# Fitting a minibinder to an oyster C-type lectin domain

The target is a C-type lectin domain-containing protein from oysters (Ostreidae), possibly just one domain of it. Its site consists mainly of a helix and neighbouring loops.

Target sequence: MENLSTVVLLACLYFPFSEASCVHGWVTFRDKCYFFGKTKETWYAASALCQSFGSKLAEPVTQEEVVFLGRETMQIGNNGDYFIGIHDIFLEGEWMYAYSRKPVTLTMPWASGNPDNYHEEDCVEIDSSPQFHGMWGDALCSYPLYYICEYDSSEYIQAPAVIG

Starting 88-residue binder: GIKEEFEKELEKKLKPKFEEDEWEYLRKFFRKNFDEFYSYLKSKSEKYGLSQKEIQKRIIKIVEFEGKIVKPWKRLGLLDFLNNLLNN

Computed backbone of the complex, before any changes:
């Protein structure tokens, strides 16, 4: 396998072209695609909407993802709060990922005075207000907020296109 | 047993909230995972002051959460809609 045409053939097999880019309207970060919801929904409704897009509420598992999400919410500029897929519904103070059902082990960047689990504020949100700079708070899961969806851009089956 | 006692309360609280096929899924989910959920919450009971009644309430929350949040009911309906549109 030493001739030029053999080398060219092997080179073509070893240059996989970039396959996965995010569907239109989603933001790429590393191997994930994120959608920043434009309507306010309860945490439960937001989860259902993300799933209808072939995705899930965002489950950041690295500090780099945490920083990225905070910055992106700040860049939107609406001072909004954004639900992500982290909660302590089952046991107060025991934060878990909604979809993967695993305990959160990364350092959660709580805004000053959070988490405040007063009155069962069991759902995590990213607060993009100037006061909190994309750090995290806890909120009532029934209170409507914006939301963030994610899917893995390396997945075999791509999420449906975002309709709105 | 305790599992059967918890299942009776689960049915009372959740069956009215779900369609028949959804409830059958959740009953199977509960039966499959009860020992794991109970052992986990029991291991936390001393730290958080969990009575058996409090453990029962939390297991009901876990099962309700599975039915409302983790199960992709809307995605399946969307796929059916898109499939019908493309085949017409």
């Amino acid at each position: 396998m030493e001739n030029l045409s053999t080398v060219v053939l092997l080179a073509c097999l070893y240059f996989p072209f970039s396959e996965a880019s995010c569907v239109h309207g989603w933001v790429t970060f590393r191997d994930k695609c994120y959608f920043f919801g434009k309507t306010k929904e309860t945490w439960y409704a937001a989860s259902a909407l993300c799933q209808s897009f072939g995705s899930k509420l965002a489950e950041p598992v690295t500090q780099e993802e945490v920083v990225f999400l905070g910055r992106e919410t700040m860049q939107i500029g609406n001072n909004g709060d954004y639900f992500i897929g982290i909660h302590d519904i089952f046991l107060e103070g025991e934060w878990m990922y909604a979809y993967s059902r695993k305990p959160v082990t990364l350092t959660m960047p709580w805004a000053s005075g959070n988490p405040d689990n007063y009155h069962e504020e069991d759902c995590v949100e990213i607060d993009s207000s100037p006061q909190f700079h994309g750090m995290w708070g806890d909120a009532l899961c029934s209170y409507p907020l914006y939301y963030i969806c994610e899917y893995d851009s390396s997945e075999y089956i791509q999420a449906p296109a975002v309709i709105g | 047993g305790i599992k059967e006692e918890f299942e009776k309360e689960l049915e009372k609280k959740l069956k009215p909230k779900f369609e028949e096929d959804e409830w059958e899924y959740l009953r199977k989910f509960f039966r499959k995972n009860f020992d794991e959920f109970y052992s986990y919450l029991k291991s936390k009971s001393e730290k958080y002051g969990l009575s058996q009644k409090e453990i029962q309430k939390r297991i009901i929350k876990i099962v309700e959460f599975e039915g409302k949040i983790v199960k992709p009911w809307k995605r399946l309906g969307l796929l059916d809609f898109l499939n019908n549109l493309l085949n017409n």

Every structure and every effect on binding here is a computational prediction, not a measurement. Each mutant alters the binder and is compared with the working design, the best so far.

## Mutant 1

Problem: Is predicted binding weaker or stronger with asparagine 84 to lysine?

Solution: Stronger. Neither side chain at this helix 4 position steadily touches the target, but the pose shifts and binder Phe65 gains packing on target Tyr44. Any benefit is probably indirect. The mutation is kept.

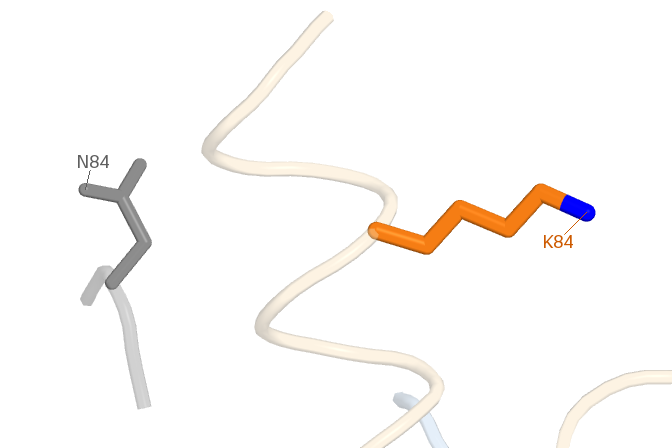
Asparagine 84 to lysine, old binder overlaid on the new pose, with the old side chain gray, the new orange, and no target residue (otherwise blue) close enough to draw. In every panel, a dashed line is a polar contact in that particular model; the text goes by what most predictions agree on, which may be fewer bonds.

## Mutant 2

Problem: With phenylalanine 6 to tyrosine and lysine 71 to histidine, is the binder expected to hold on more firmly?

Solution: Yes, more firmly. Neither position, in helices 1 and 3 respectively, makes lasting target contact before or after, so contacts do not explain the gain. Both mutations carry forward.

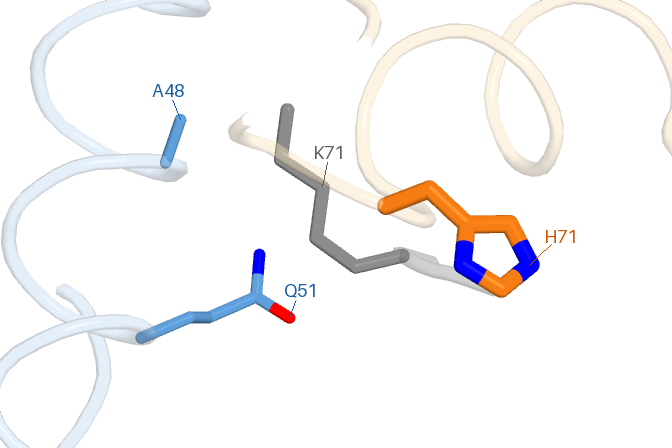
Lysine 71 to histidine, with target Ala48 and Gln51.

## Mutant 3

Problem: What binding outcome is expected from isoleucine 62 to leucine and glutamate 66 to aspartate?

Solution: Likely much impaired. In helix 3, binder Ile62 rests on target Phe90 and binder Glu66 forms a salt bridge with target Arg101. The mutant cannot be placed reliably. Altered branching or a shorter acid could be responsible, and both are dropped.

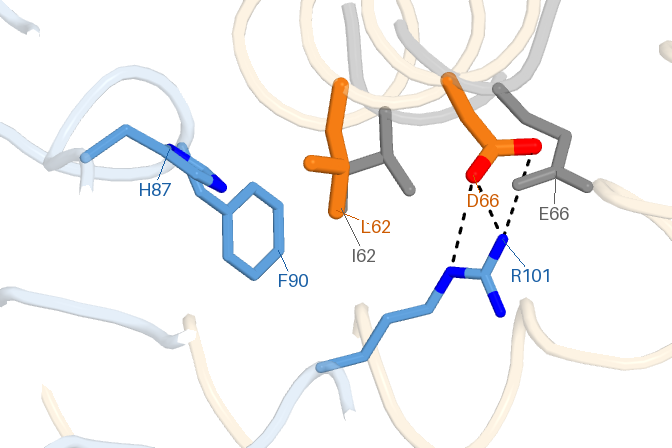
Isoleucine 62 to leucine and glutamate 66 to aspartate, with target His87, Phe90 and Arg101.

## Mutant 4

Problem: Would a binder with lysine 68 to isoleucine and leucine 76 to phenylalanine be preferred?

Solution: No, the working design is predicted to bind better. From helix 3, binder Lys68 lies against target Tyr44, and binder Leu76 against target Ala45 and Ala48. The pose shifts and neither replacement keeps steady contact, suggesting that shape matters more here than added hydrophobicity.

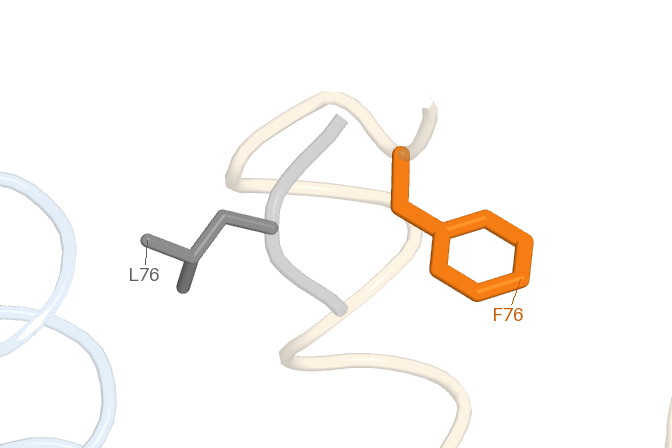
Leucine 76 to phenylalanine, old binder overlaid on the new pose, with no target residue close enough to draw.

## Mutant 5

Problem: How would lysine 61 to tyrosine and isoleucine 62 to tryptophan change predicted engagement?

Solution: They weaken it greatly. Binder Lys61 only grazes target Ile89 and Phe90, whereas tyrosine packs against Ile89. Binder Trp62 keeps target Phe90 and adds Met96. However, binder Pro72 and Leu76 lose packing on the target helix, so the bulky rings may lever helix 3 away.

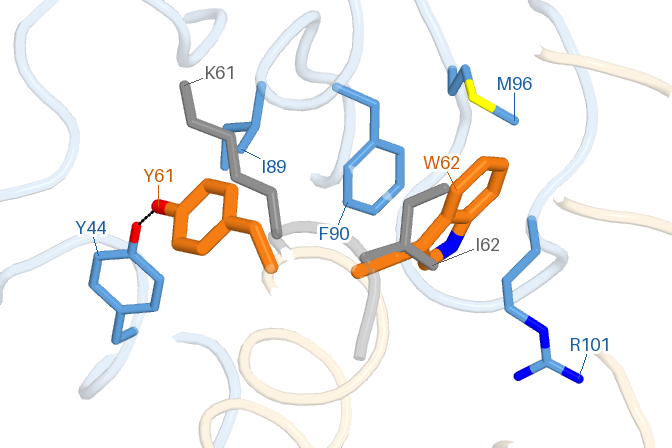
Lysine 61 to tyrosine and isoleucine 62 to tryptophan, with target Tyr44, Ile89, Phe90, Met96 and Arg101.

## Mutant 6

Problem: Is predicted binding weaker or stronger with tryptophan 73 to phenylalanine and leucine 78 to arginine?

Solution: Much stronger. Neither original residue has steady target contact. Binder Phe73 in helix 3 now settles against target Ala48 and Gln51, perhaps because a smaller ring fits, while binder Arg78 in helix 4 brushes target Ser52, Val162 and Ile163.

The shifted pose adds helix 2 contacts: binder Asn33 hydrogen-bonds to target Arg101, binder Glu36 replaces Glu66 as that arginine's salt-bridge partner, and binder Phe37 meets target Phe90, which binder Phe65 leaves. Both mutations are kept, though their contributions cannot be separated.

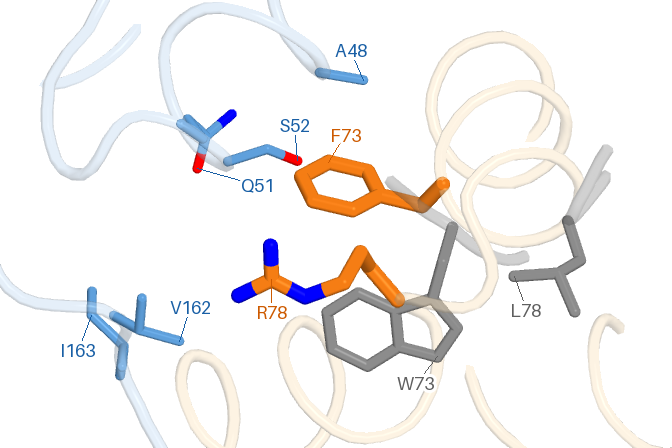
Tryptophan 73 to phenylalanine and leucine 78 to arginine, with target Ala48, Gln51, Ser52, Val162 and Ile163.

## Mutant 7

Problem: With tyrosine 40 to lysine and lysine 68 to glutamate, is a firmer hold expected?

Solution: No, a far looser one. Binder Tyr40 in helix 2 covers target Phe90, Leu91 and Met96, and binder Lys68 leans on target Tyr44. No dependable pose emerges for the mutant. A charge would plausibly suit that hydrophobic loop poorly, but either mutation could be responsible.

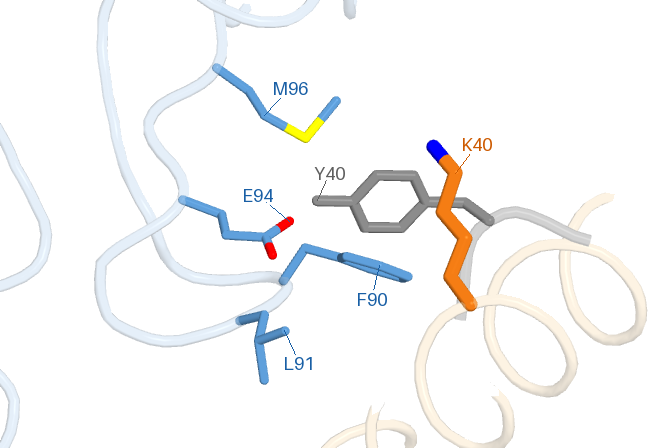
Tyrosine 40 to lysine, with target Phe90, Leu91, Glu94 and Met96.

## Mutant 8

Problem: What binding outcome is expected from phenylalanine 65 to asparagine?

Solution: Likely much impaired. Binder Phe65, in helix 3, nestles among target Trp43, Tyr44, His87 and Ile89. Asparagine hydrogen-bonds to Tyr44 and retains Ile89 but loses Trp43 and His87. Binder Ile69 also leaves target Trp43. The hydrogen bond apparently cannot replace the ring's broad packing.

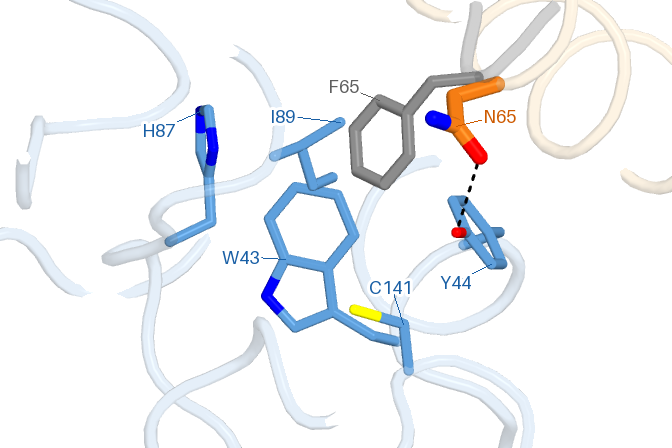
Phenylalanine 65 to asparagine, with target Trp43, Tyr44, His87 and Ile89.

## Mutant 9

Problem: Would a binder with glutamate 24 to aspartate and phenylalanine 65 to glutamine be preferred?

Solution: No, the working design is predicted to bind far better. Binder position 24, in helix 2, has no steady target contact either way. Binder Gln65, like asparagine, hydrogen-bonds to target Tyr44 but misses Trp43 and His87, making the lost ring the likelier cause.

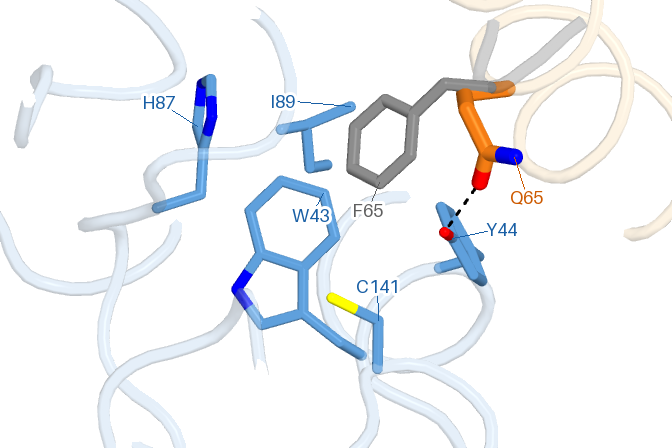
Phenylalanine 65 to glutamine, with target Trp43, Tyr44, His87 and Ile89.

## Mutant 10

Problem: How would lysine 61 to alanine and phenylalanine 65 to leucine change predicted engagement?

Solution: They weaken it sharply, leaving no trustworthy pose. Binder Lys61 has no steady contact in the working design, so suspicion falls on position 65. Leucine is hydrophobic but lacks a flat ring, although its effect is not isolated here.

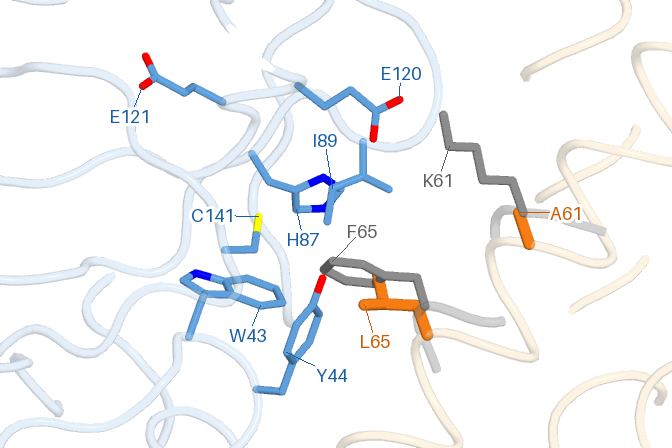
Lysine 61 to alanine and phenylalanine 65 to leucine, with target Trp43, Tyr44, His87, Ile89, Glu120 and Glu121.

## Mutant 11

Problem: Is predicted binding weaker or stronger with lysine 61 to glutamate and arginine 78 to aspartate?

Solution: Much weaker. Binder Glu61 gains packing on target Phe90, while binder Asp78 loses arginine's light contacts. The pose shifts, binder Glu66 returns to target Arg101, and the helix 2 contacts gained in mutant 6 disappear. Either charge reversal might undo that arrangement.

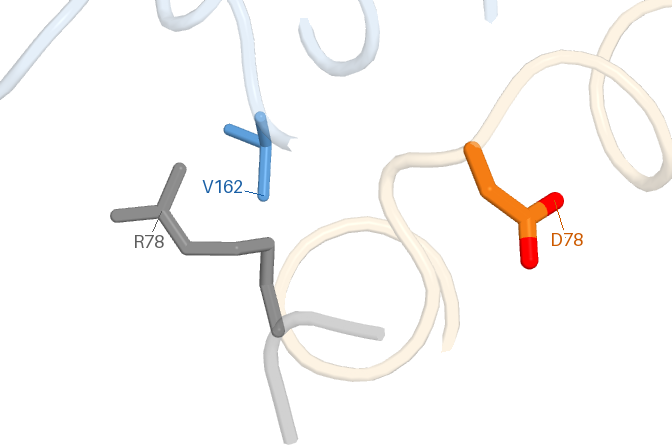
Arginine 78 to aspartate, old binder overlaid on the new pose, with target Val162.

## Mutant 12

Problem: With phenylalanine 65 to glutamate, is a firmer hold expected?

Solution: No, a looser one. Binder Glu65 hydrogen-bonds to target Tyr44 and touches Ile89, but again Trp43 and His87 are lost. The contacts do not show why this costs less than asparagine.

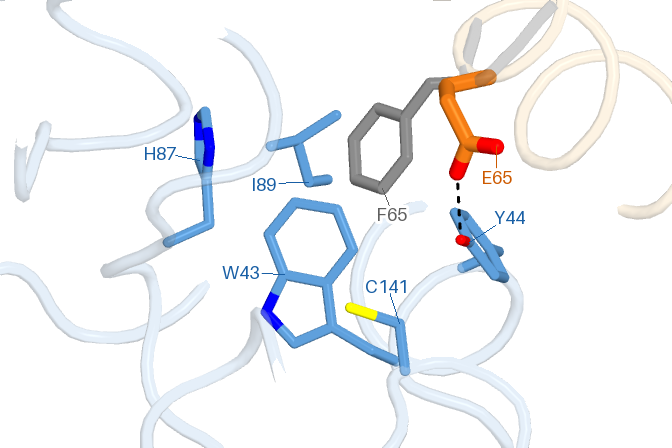
Phenylalanine 65 to glutamate, with target Trp43, Tyr44, His87 and Ile89.

## Mutant 13

Problem: What binding outcome is expected from phenylalanine 81 to arginine and leucine 85 to methionine?

Solution: Likely much impaired. In helix 4, binder Phe81 rests on target Gln51 and Ile163, and binder Leu85 skims Gln51. Arginine instead forms a salt bridge with target Glu155, and methionine reaches target Gly54, Tyr151 and Tyr156. The shifted pose sacrifices the helix 2 contacts gained in mutant 6, apparently a poor trade.

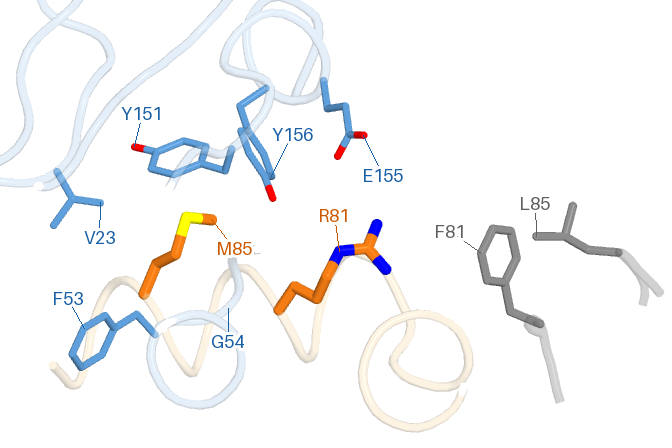
Phenylalanine 81 to arginine and leucine 85 to methionine, old binder overlaid on the new pose, with target Gly54, Tyr151, Glu155 and Tyr156.

## Mutant 14

Problem: Would a binder with proline 72 to alanine be preferred?

Solution: Yes, it is predicted to bind better. Binder Pro72 touches target Tyr44, Ala45 and Ala48, whereas alanine keeps only Ala45, so contacts do not explain the gain. Alanine may steady helix 3 by restoring the backbone hydrogen-bond donor that proline lacks. It is kept.

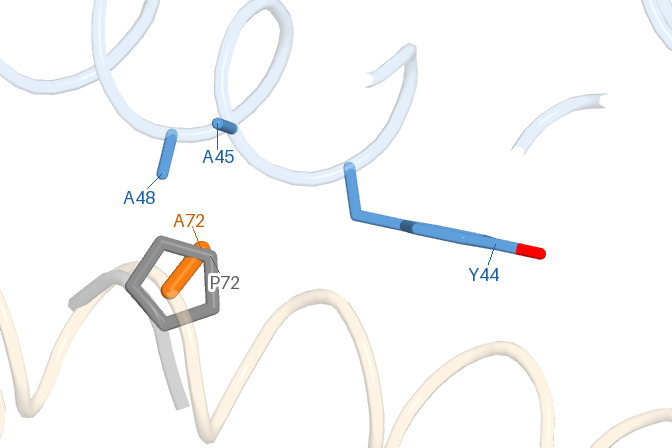
Proline 72 to alanine, with target Tyr44, Ala45 and Ala48.

## Mutant 15

Problem: How would phenylalanine 65 to valine change predicted engagement?

Solution: It weakens it. Binder Val65 retains target Tyr44 and Ile89 but loses Trp43 and His87, despite being hydrophobic. A new salt bridge from binder Lys68 to target Glu121 apparently does not compensate.

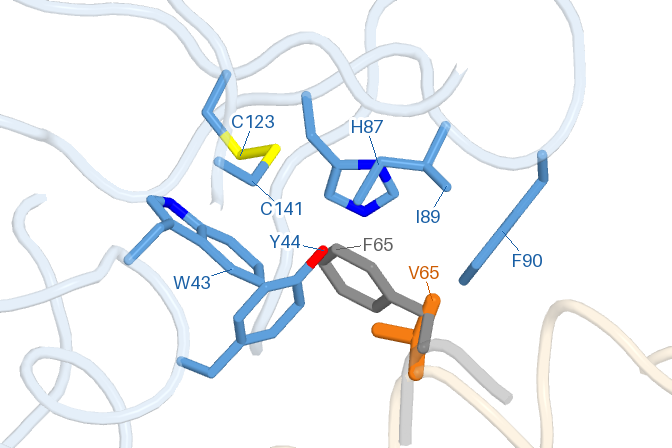
Phenylalanine 65 to valine, with target Trp43, Tyr44, His87 and Ile89.

## The final design

Mutant 14 is the best overall, with a confidently modelled interface and far better predicted binding than the start. It carries the new Tyr6, His71, Ala72, Phe73, Arg78 and Lys84.

Final sequence: GIKEEYEKELEKKLKPKFEEDEWEYLRKFFRKNFDEFYSYLKSKSEKYGLSQKEIQKRIIKIVEFEGKIVHAFKRLGRLDFLNKLLNN

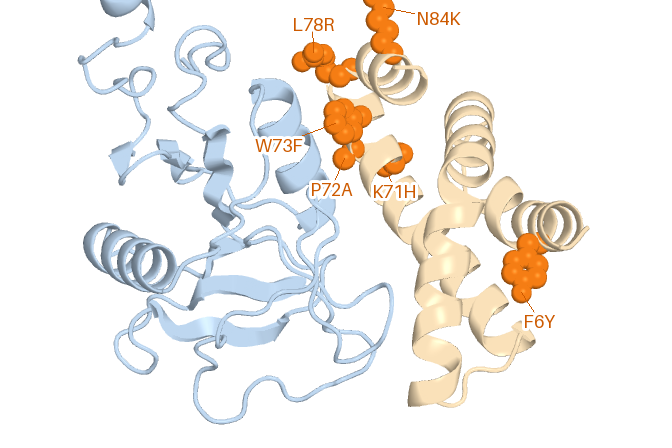
The final complex, with the target pale blue, the binder pale orange and the changed side chains as orange spheres.

## What this target wants

The predictions favor phenylalanine at binder position 65, spanning target Trp43, Tyr44, His87 and Ile89. Along the target helix, they favor binder Lys68 and Ile69 beside target Tyr44, a small, helix-friendly alanine at binder position 72, and hydrophobic binder Phe73 and Leu76 over target Ala48.

At the target loop, the favored design covers Phe90 and Leu91 with aromatic and aliphatic side chains, including binder Phe37, Tyr40, Tyr48 and Ile62. Complementary charges surround this patch: binder Glu36 meets target Arg101, binder Lys44 and Lys47 meet target Glu94, and binder Lys61 meets target Asp122.

The predictions argue against polar or smaller aliphatic residues at binder position 65 and proline at 72. Less certainly, since these were tried in pairs, they disfavor large rings at 61 and 62, lysine at 40, acids at 61 and 78, and new helix 4 contacts that cost helix 2 its hold on target Phe90 and Arg101.